A binder at this site has to cover exposed nonpolar side chains on a helix and a neighbouring strand while also accommodating a lysine and a glutamate that lie among them. Burying hydrocarbon is generally favourable, but taking water away from a charged group is costly unless a polar partner replaces it. The target is a nuclear transport factor 2 family protein from Pseudomonadota, and the binder is a nanobody (VHH).

Target sequence: MSWCMGAEGSLSIIGVDIMQDVKAITALIERYFDATYRGDVALLRSVFDPRARVIGEINGVPYAKHIDEYLAGVAGRQSPEEVGDPVVMTLLALDVQHTIAMVKLHVQMLGFNYYNFFSLVRQQRAWRVMTKTLTHQP

Starting nanobody: QVQLQESGGGLVQAGGSLRLSCAASGSLSRLTLMGWYRQAPGKQREFVAISNSDFSLYAGSVKGRFTISRDNAKNTVYLQMNSLEPEDTAVYYCNVFQYAKDYWGQGTQVTVSA

In silico complex, binder last:
């Protein structure tokens, strides 16, 4: 039985239960949201592959960090929970192709609108974010 | 802790339409997946459609004929089934997935006669 799935029109993965992958990725994004909201660095680290990169543009300036640098930044600021910011996260798109996936997120947080494109890999039946590509607008 | 109540199944002639409803109790988030699976006699349960508050995904066999929609104020997901064919005959199950857990309804029978 073949399944096609994806928010951007990807339609087929032969012989694989695509919905297990969709649910696993959704749970990973729920964990990303919770960790981001609480500023929980250990939990946030568990979302990412150890080799992950956070790349993009902040206020017109290129941004490129290894995951360890990114997490140090998270640790160094007050969390949305601490300041009472009502973070709103929207999963705009999800596309799964065998052992890779893409996710698009909109996150309203700390006075900004963030757009995140995640690339994900599945290794040993666990999904992890390999790249977070981001930009933000006020 | 999520309880699901399905309705709207029944008997319909080929080419006809039905609308299924599933109301969920409990607190749901914007990331909660709500959707529909179906199981025909002698077959495994298969995915039909799923939605969160912002996008919807469909099995290839129903795309273009079925439309999932969601009323977040009522915690209710709908499946509009058009151009029904006998191969759509199955028990349709509501599914809610959140915080890494699946919740299932009791199922509603849809029968499509030739």
């Amino acid at each position: 039985m073949s399944w096609c799935m994806g928010a951007e029109g990807s339609l087929s993965i032969i012989g694989v239960d695509i919905m297990q992958d969709v649910k696993a990725i959704t749970a990973l994004i729920e964990r990303y949201f919770d960790a981001t909201y609480r500023g929980d660095v250990a939990l946030l680290r568990s979302v990412f592959d150890p080799r992950a990169r956070v790349i993009g543009e902040i206020n017109g300036v290129p941004y490129a960090k290894h995951i360890d640098e990114y997490l140090a930044g998270v640790a160094g600021r007050q969390s949305p929970e601490e300041v009472g910011d009502p973070v709103v996260m929207t999963l705009l798109a999800l596309d799964v192709q065998h052992t890779i996936a893409m996710v698009k997120l909109h996150v309203q947080m700390l006075g900004f609108n963030y757009y995140n494109f995640f690339s994900l890999v599945r290794q040993q039946r666990a999904w992890r974010v390999m790249t977070k590509t981001l930009t933000h607008q006020p | 802790q999520v309880q699901l109540q399905e309705s709207g199944g029944g008997l319909v002639q080929a080419g006809g339409s039905l609308r299924l409803s599933c109301a969920a109790s409990g607190s749901l988030s914007r990331l909660t997946l709500m959707g529909w699976y179906r199981q025909a006699p002698g077959k495994q349960r298969e995915f039909v459609a799923i939605s969160n508050s912002d996008f919807s995904l469909y099995a290839g066999s129903v795309k273009g004929r079925f439309t999932i929609s969601r009323d977040n104020a009522k915690n209710t997901v709908y499946l509009q089934m058009n151009s029904l064919e006998p191969e759509d005959t199955a028990v349709y199950y509501c599914n809610v997935f959140q915080y890494a857990k699946d919740y299932w309804g009791q199922g509603t029978q849809v029968t499509v006669s030739a």

All structures and binding effects here are computed rather than measured, and may be mistaken. Numbering is sequential along each chain and follows no antibody scheme. Every replacement is in the binder, and each step is compared with the parent sequence, meaning the best design up to that point.

## Step 1: Position 97

The CDR3 replacement p.Phe97Met scores far below the parent sequence and is dropped. Phe97 lies against Lys23 and Ala27 on the target helix, whereas methionine keeps Lys23 and exchanges Ala27 for Thr26. A flat, rigid ring probably covers this stretch of helix better than a flexible chain does.

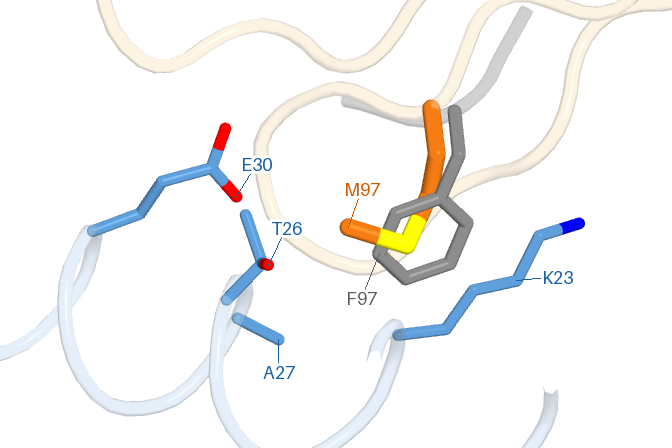
The site of p.Phe97Met, with the old side chain in gray, the new one in orange, and target Lys23, Thr26, Ala27 and Glu30 in blue. In every panel, a dashed line is a polar contact in that particular model; a bond that most other predictions lack is treated as absent in the text.

## Step 2: Positions 57 and 95

For p.Leu57Pro + p.Asn95Arg, the predicted effect is strongly negative, and the parent sequence stands. In the parent, Asn95 of CDR3 hydrogen-bonds to target Lys23, while Leu57 of CDR2 has no consistent contact. The variant cannot be placed reliably on the target. Arginine may repel the lysine, or proline may distort the CDR2 backbone, and the two possibilities cannot be separated.

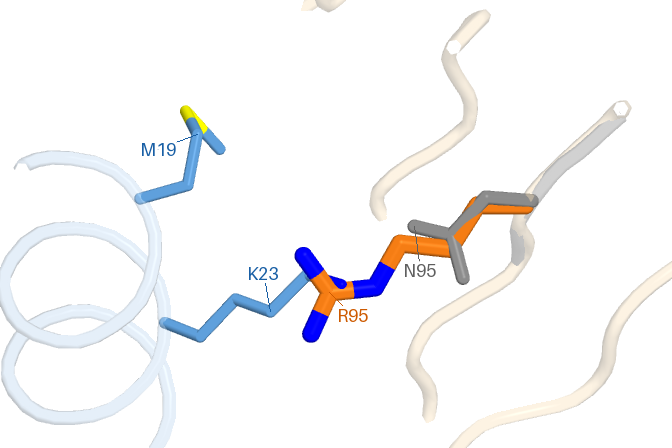
The replacement p.Asn95Arg near target Met19 and Lys23, with the variant laid onto the parent's pose.

## Step 3: Positions 59 and 99

The pair p.Ala59Val + p.Tyr99His is predicted to be tolerated, with no clear gain, and is not kept. Ala59 of CDR2 only grazes target Trp3, and valine has no lasting contact. In CDR3, histidine gives up the tyrosine's packing against target Glu30 but retains the backbone hydrogen bond to it. Such a bond needs no particular side chain, which may explain the tolerance.

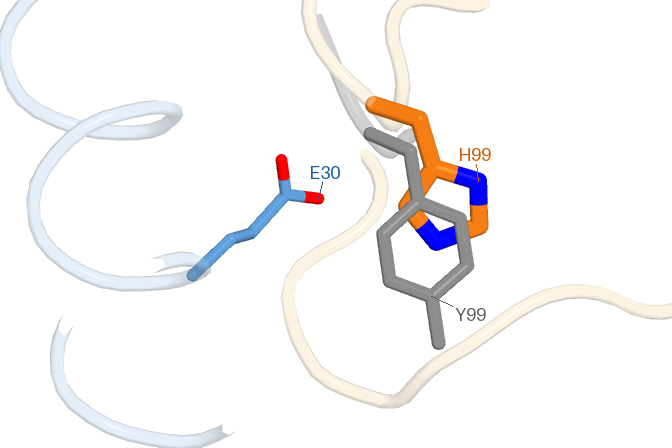
The replacement p.Tyr99His beside target Glu30.

## Step 4: Positions 31 and 98

With p.Leu31Val + p.Gln98Glu, the nanobody is less likely to bind, by the model, so both are discarded. Leu31 of CDR1 rests on target Ile29 and Glu30; the shorter valine meets Glu30 and Phe33 in a shifted pose. Binder position 98 only brushes target Glu30 either way, although glutamate brings a like charge near it. Binder Arg30 loses its hydrogen bond to target Thr90, while Asn52 gains one to the backbone of target Leu91 and Asp54 reaches target Leu92. Reduced bulk or charge repulsion could outweigh those gains.

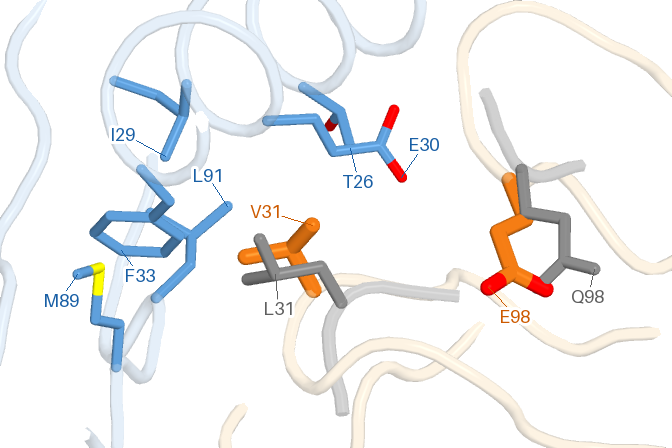
The pair p.Leu31Val + p.Gln98Glu with target Ile29, Glu30, Phe33 and their neighbours.

## Step 5: Position 30

In CDR1, p.Arg30Met is predicted to be advantageous and enters the parent sequence. Arginine lies against target Val88 and hydrogen-bonds to Thr90, whereas methionine makes only a glancing contact with target Met89. The gains appear elsewhere: Asn52 bonds to the backbone of target Leu91, Asp54 meets target Leu92, and the Ala100 backbone bonds to target Glu30. Removing the arginine may let the loops settle more closely.

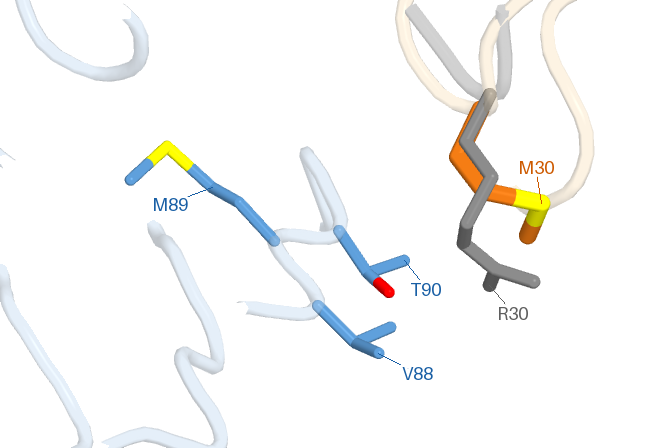
The replacement p.Arg30Met beside target Val88, Met89 and Thr90.

## Step 6: Positions 97 and 99

The CDR3 variant p.Phe97Ser + p.Tyr99Asn is inferior by the score and is set aside. Serine still touches target Lys23 but no longer reaches Ala27, while Asn99 preserves the backbone bond to target Glu30. The pose moves, and Ala100 loses its own bond to that glutamate. Loss of the Phe97 ring is a plausible cause given step 1, though Asn99 may contribute.

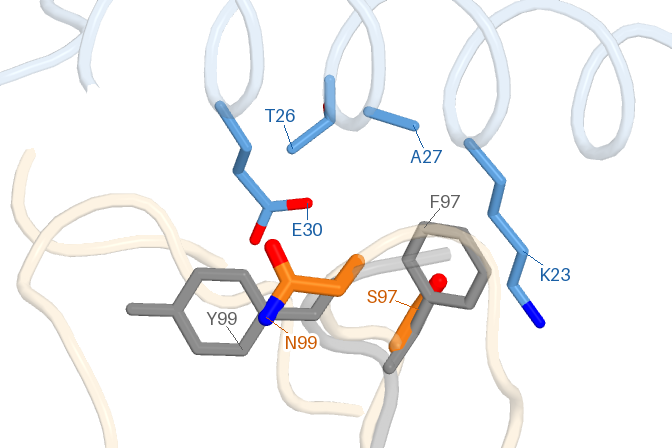
The pair p.Phe97Ser + p.Tyr99Asn with target Lys23, Thr26, Ala27 and Glu30.

## Step 7: Position 100

The predicted effect of p.Ala100Gly is negative, so alanine stays. Its backbone hydrogen bond to target Glu30 gives way to faint contacts with Ala27 and Glu30. As the binder shifts, Leu31 gains target Met89 and Tyr99 leans on target Glu30, but Leu57 leaves target Val22. Glycine's extra backbone freedom probably makes this part of CDR3 harder to hold in shape.

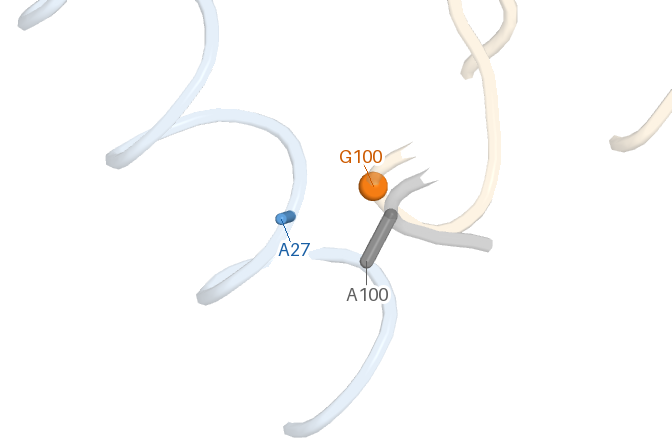
The replacement p.Ala100Gly near target Ala27.

## Step 8: Positions 33 and 97

Combining p.Leu33Tyr + p.Phe97Thr is predicted to be severely damaging, and neither is retained. In the parent sequence, Leu33 of CDR1 sits on target Thr26, and Phe97 covers target Lys23 and Ala27. No dependable pose emerges for the variant. Tyrosine may crowd the helix while threonine leaves part of it uncovered, but their shares of the loss are unknown.

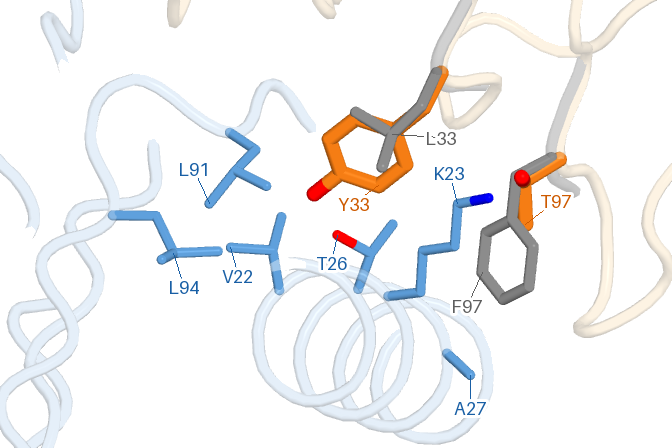
The pair p.Leu33Tyr + p.Phe97Thr, superposed on the parent's pose, near target Val22, Lys23, Thr26 and Ala27.

## Step 9: Position 33

On its own, p.Leu33Gly scores far below the parent sequence and is rejected. The contact with target Thr26 disappears, and glycine finds no steady partner. In the altered pose, Ser29 hydrogen-bonds to target Glu30, and Met30 reaches target Phe33 and Val88. However, Asn52 and Asp54 lose their hold on target Leu91 and Leu92, and Asn95 loses its bond to target Lys23. The leucine seems to act as a support that keeps the binder seated on both helix and strand.

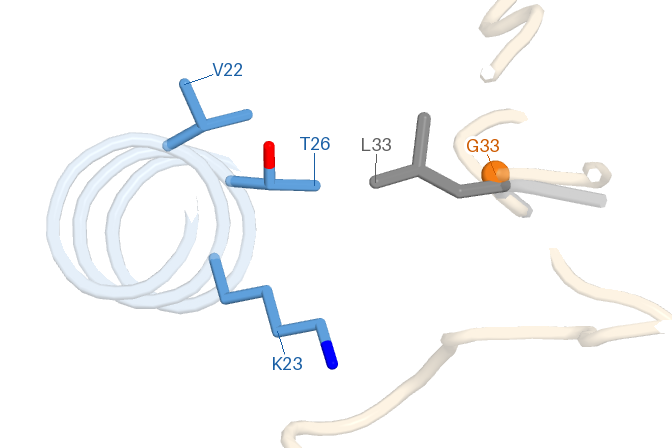
The replacement p.Leu33Gly opposite target Val22, Lys23 and Thr26.

## Step 10: Positions 31 and 50

The variant p.Leu31Phe + p.Ile50Phe is superior by the score and becomes the parent sequence. Phe31 keeps the leucine's contacts with target Ile29 and Glu30 and adds Phe33 and Met89, spanning helix and strand. In CDR2, Phe50 keeps target Met19 and adds Lys23. Binder Met30 now lies against target Phe33 and Met89, and Ser29 gains a hydrogen bond to target Glu30 as Ala100 loses one. Both rings plausibly bury more nonpolar surface, though neither can be credited alone.

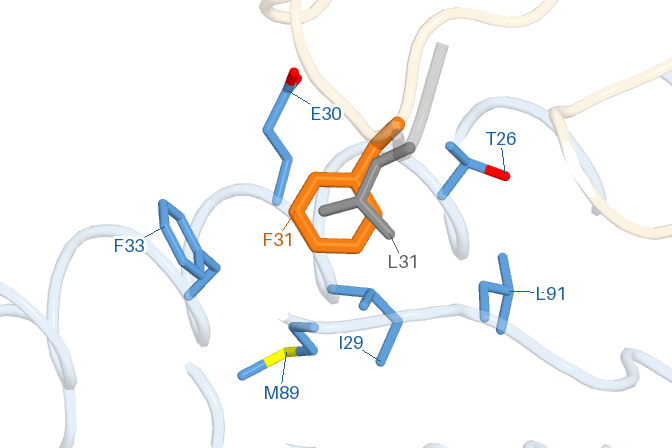
The replacement p.Leu31Phe among target Ile29, Glu30, Phe33, Met89 and nearby residues.

## Step 11: Positions 33 and 55

By the model, p.Leu33His + p.Phe55Arg is much less likely to bind, and it goes no further. In the parent sequence, Leu33 touches target Lys23 and Thr26, and Phe55 of CDR2 covers Leu91, Ala93 and Leu94 on the target strand. The variant's placement is too uncertain to assign contacts. Both replacements put polar groups where hydrocarbon was packed, and either could be costly to bury.

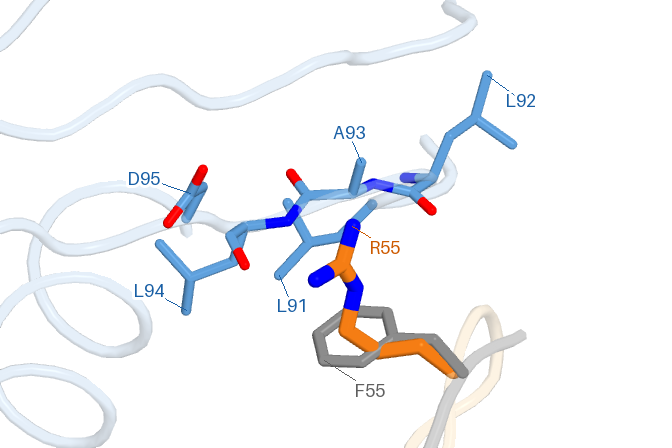
The replacement p.Phe55Arg along target Leu91 to Asp95, with the variant laid onto the parent's pose.

## Step 12: Position 95

The replacement p.Asn95Trp scores about level with the parent sequence, which keeps its asparagine. Tryptophan trades the hydrogen bond to target Lys23 for packing against Met19 and Lys23. The lysine also loses its bond from framework Tyr37 and its contacts with binder Leu33 and Phe50, while Phe50 picks up target Val22. New nonpolar burial may offset these losses. Since a large residue fits here, size alone is unlikely to explain step 2.

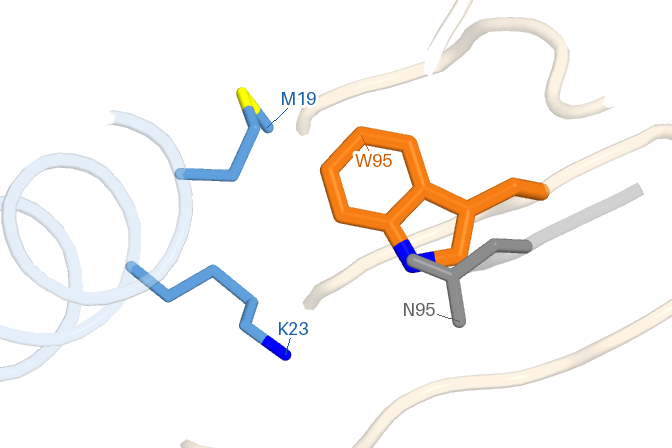
The replacement p.Asn95Trp beside target Met19 and Lys23.

## Step 13: Position 31

A large negative effect is predicted for p.Phe31Ala, so phenylalanine remains. The ring reaches target Ile29, Glu30, Phe33 and Met89, whereas alanine touches Glu30 and Leu91 in a displaced pose. A methyl group probably cannot fill the space between helix and strand, a reading consistent with the valine variant in step 4.

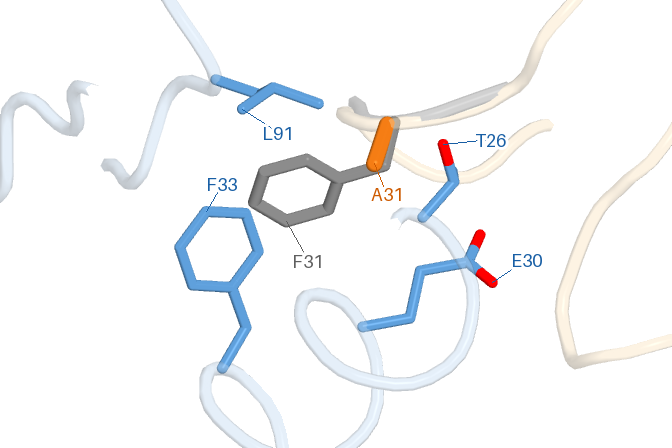
The replacement p.Phe31Ala with target Thr26, Glu30, Phe33 and Leu91, the old binder being laid onto the new pose.

## Step 14: Positions 99 and 102

In CDR3, p.Tyr99Thr + p.Asp102Gly is far inferior by the score and is not adopted. Threonine keeps the backbone bond to target Glu30 and exchanges the tyrosine's packing for a further hydrogen bond. Glycine removes the salt bridge between Asp102 and target Lys23 and makes no stable contact. The lost charge pair is the likelier cause, since position 99 accepts a change in step 3, but neither replacement is tested alone.

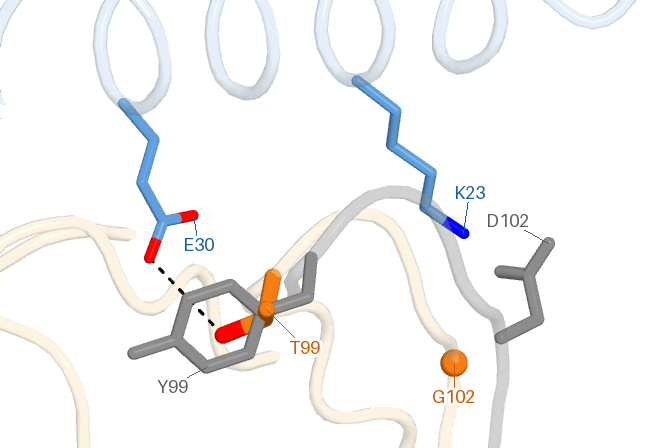
The pair p.Tyr99Thr + p.Asp102Gly with target Lys23 and Glu30.

## Step 15: Positions 54 and 99

The pair p.Asp54Glu + p.Tyr99His scores above the parent sequence and is carried forward. Asp54 of CDR2 only skims target Thr90 and Leu91, while glutamate, one methylene longer, settles against Thr90 and Leu92. Histidine keeps the backbone bond to target Glu30 and replaces ring packing with another hydrogen bond. The neutral result in step 3 might point to Glu54, but histidine lacks the extra bond there, so either or both may help.

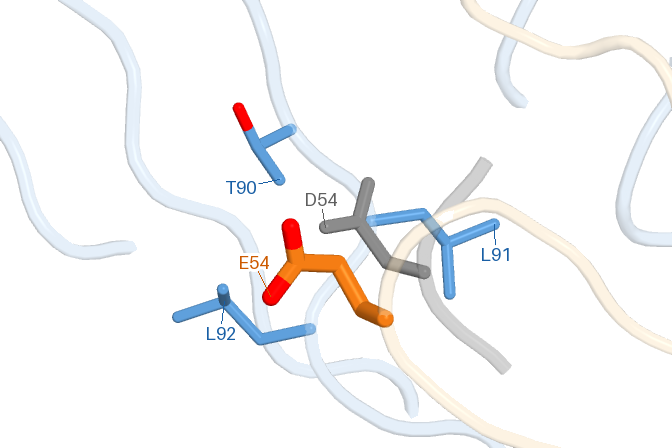
The replacement p.Asp54Glu beside target Thr90, Leu91 and Leu92.

## Step 16: Positions 55 and 95

Together, p.Phe55Leu + p.Asn95Glu are predicted to be damaging, leaving the parent sequence unchanged. Leucine holds target Leu91, Leu92 and Ala93 but misses Trp3 and Leu94, which the ring reaches. Glu95 turns the hydrogen bond with target Lys23 into a salt bridge, while Tyr37 loses its bond to that lysine. Binder Leu57 moves from target Val22 to Met19. Poorer coverage of the strand may be responsible, or the lysine, already paired with Asp102, may not repay the burial of another acid.

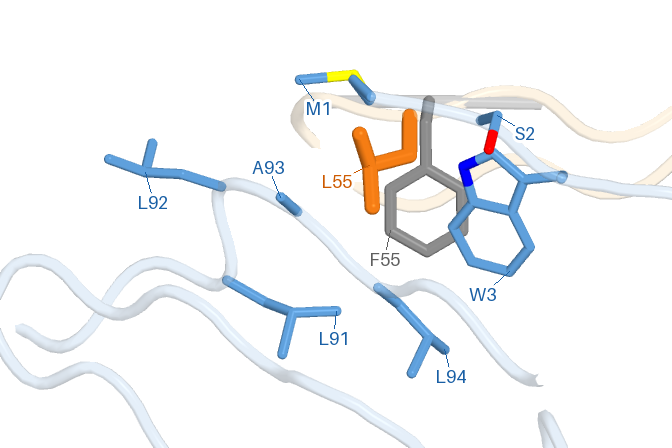
The replacement p.Phe55Leu with target Met1 to Trp3 and Leu91 to Leu94.

## Step 17: Positions 31 and 54

With p.Phe31Ala + p.Glu54Gln, the design scores far below the parent sequence, and both are dropped. Alanine retains target Glu30 but loses Ile29, Phe33 and Met89, and binder Met30 also parts from target Phe33. Glutamine contacts target Thr90 and Leu92 just as glutamate does. Because p.Phe31Ala alone causes a large drop in step 13, the missing ring is probably enough to explain this one.

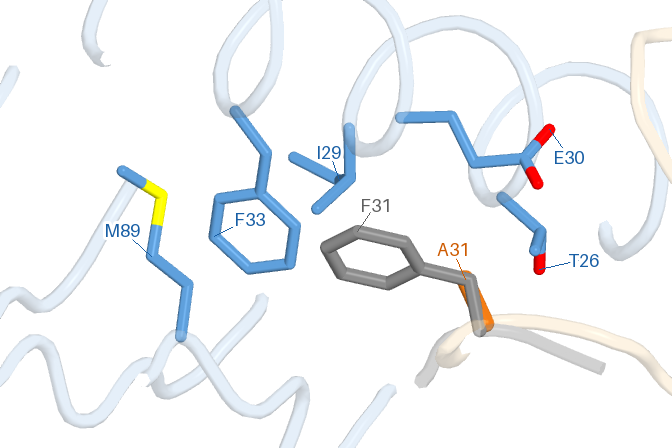
The replacement p.Phe31Ala among target Thr26, Ile29, Glu30, Phe33 and Met89.

## The resulting design

The best design overall comes from step 15. It carries p.Arg30Met + p.Leu31Phe + p.Ile50Phe + p.Asp54Glu + p.Tyr99His, scores far above the starting nanobody, and has a confidently predicted interface.

Final sequence: QVQLQESGGGLVQAGGSLRLSCAASGSLSMFTLMGWYRQAPGKQREFVAFSNSEFSLYAGSVKGRFTISRDNAKNTVYLQMNSLEPEDTAVYYCNVFQHAKDYWGQGTQVTVSA

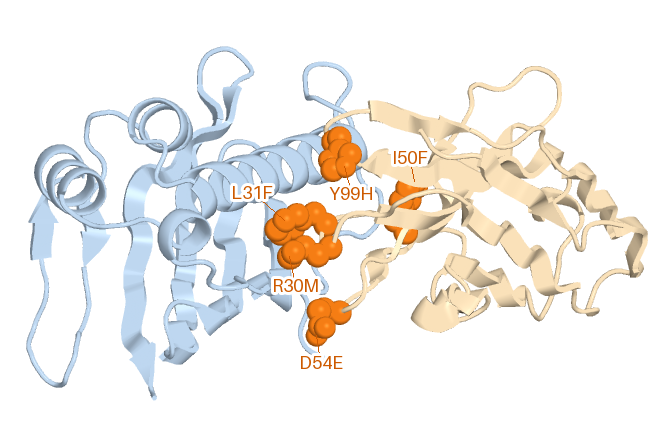
The whole final complex, with the target in pale blue, the binder in pale orange, and side chains that differ from the start as orange spheres.

## What this target wants from a binder

The predictions favor aromatic rings over the nonpolar patches. The clearest cases are binder Phe31, reaching target Ile29, Phe33 and Met89, and Phe97, over target Lys23 and Ala27. Phe55 on the strand and Phe50 on target Met19 fit the pattern, though their evidence comes from paired replacements. Leucine is favored at binder position 33, against target Thr26, and methionine over arginine at position 30.

The favored designs also give the target's charges polar partners. Target Lys23 pairs with Asp102 and hydrogen-bonds to Tyr37 and Asn95, although tryptophan at 95 is tolerated. Target Glu30 bonds to the backbone at binder position 99, where histidine can add a side-chain bond, and Glu54 has the length to reach the target strand.

The predictions argue against shrinking binder positions 31, 33 or 97 and against glycine at 100. Less certainly, they disfavor removing the acid at 102, placing polar rings at 33, giving up the ring at 55, and introducing proline at 57 or a positive charge beside target Lys23.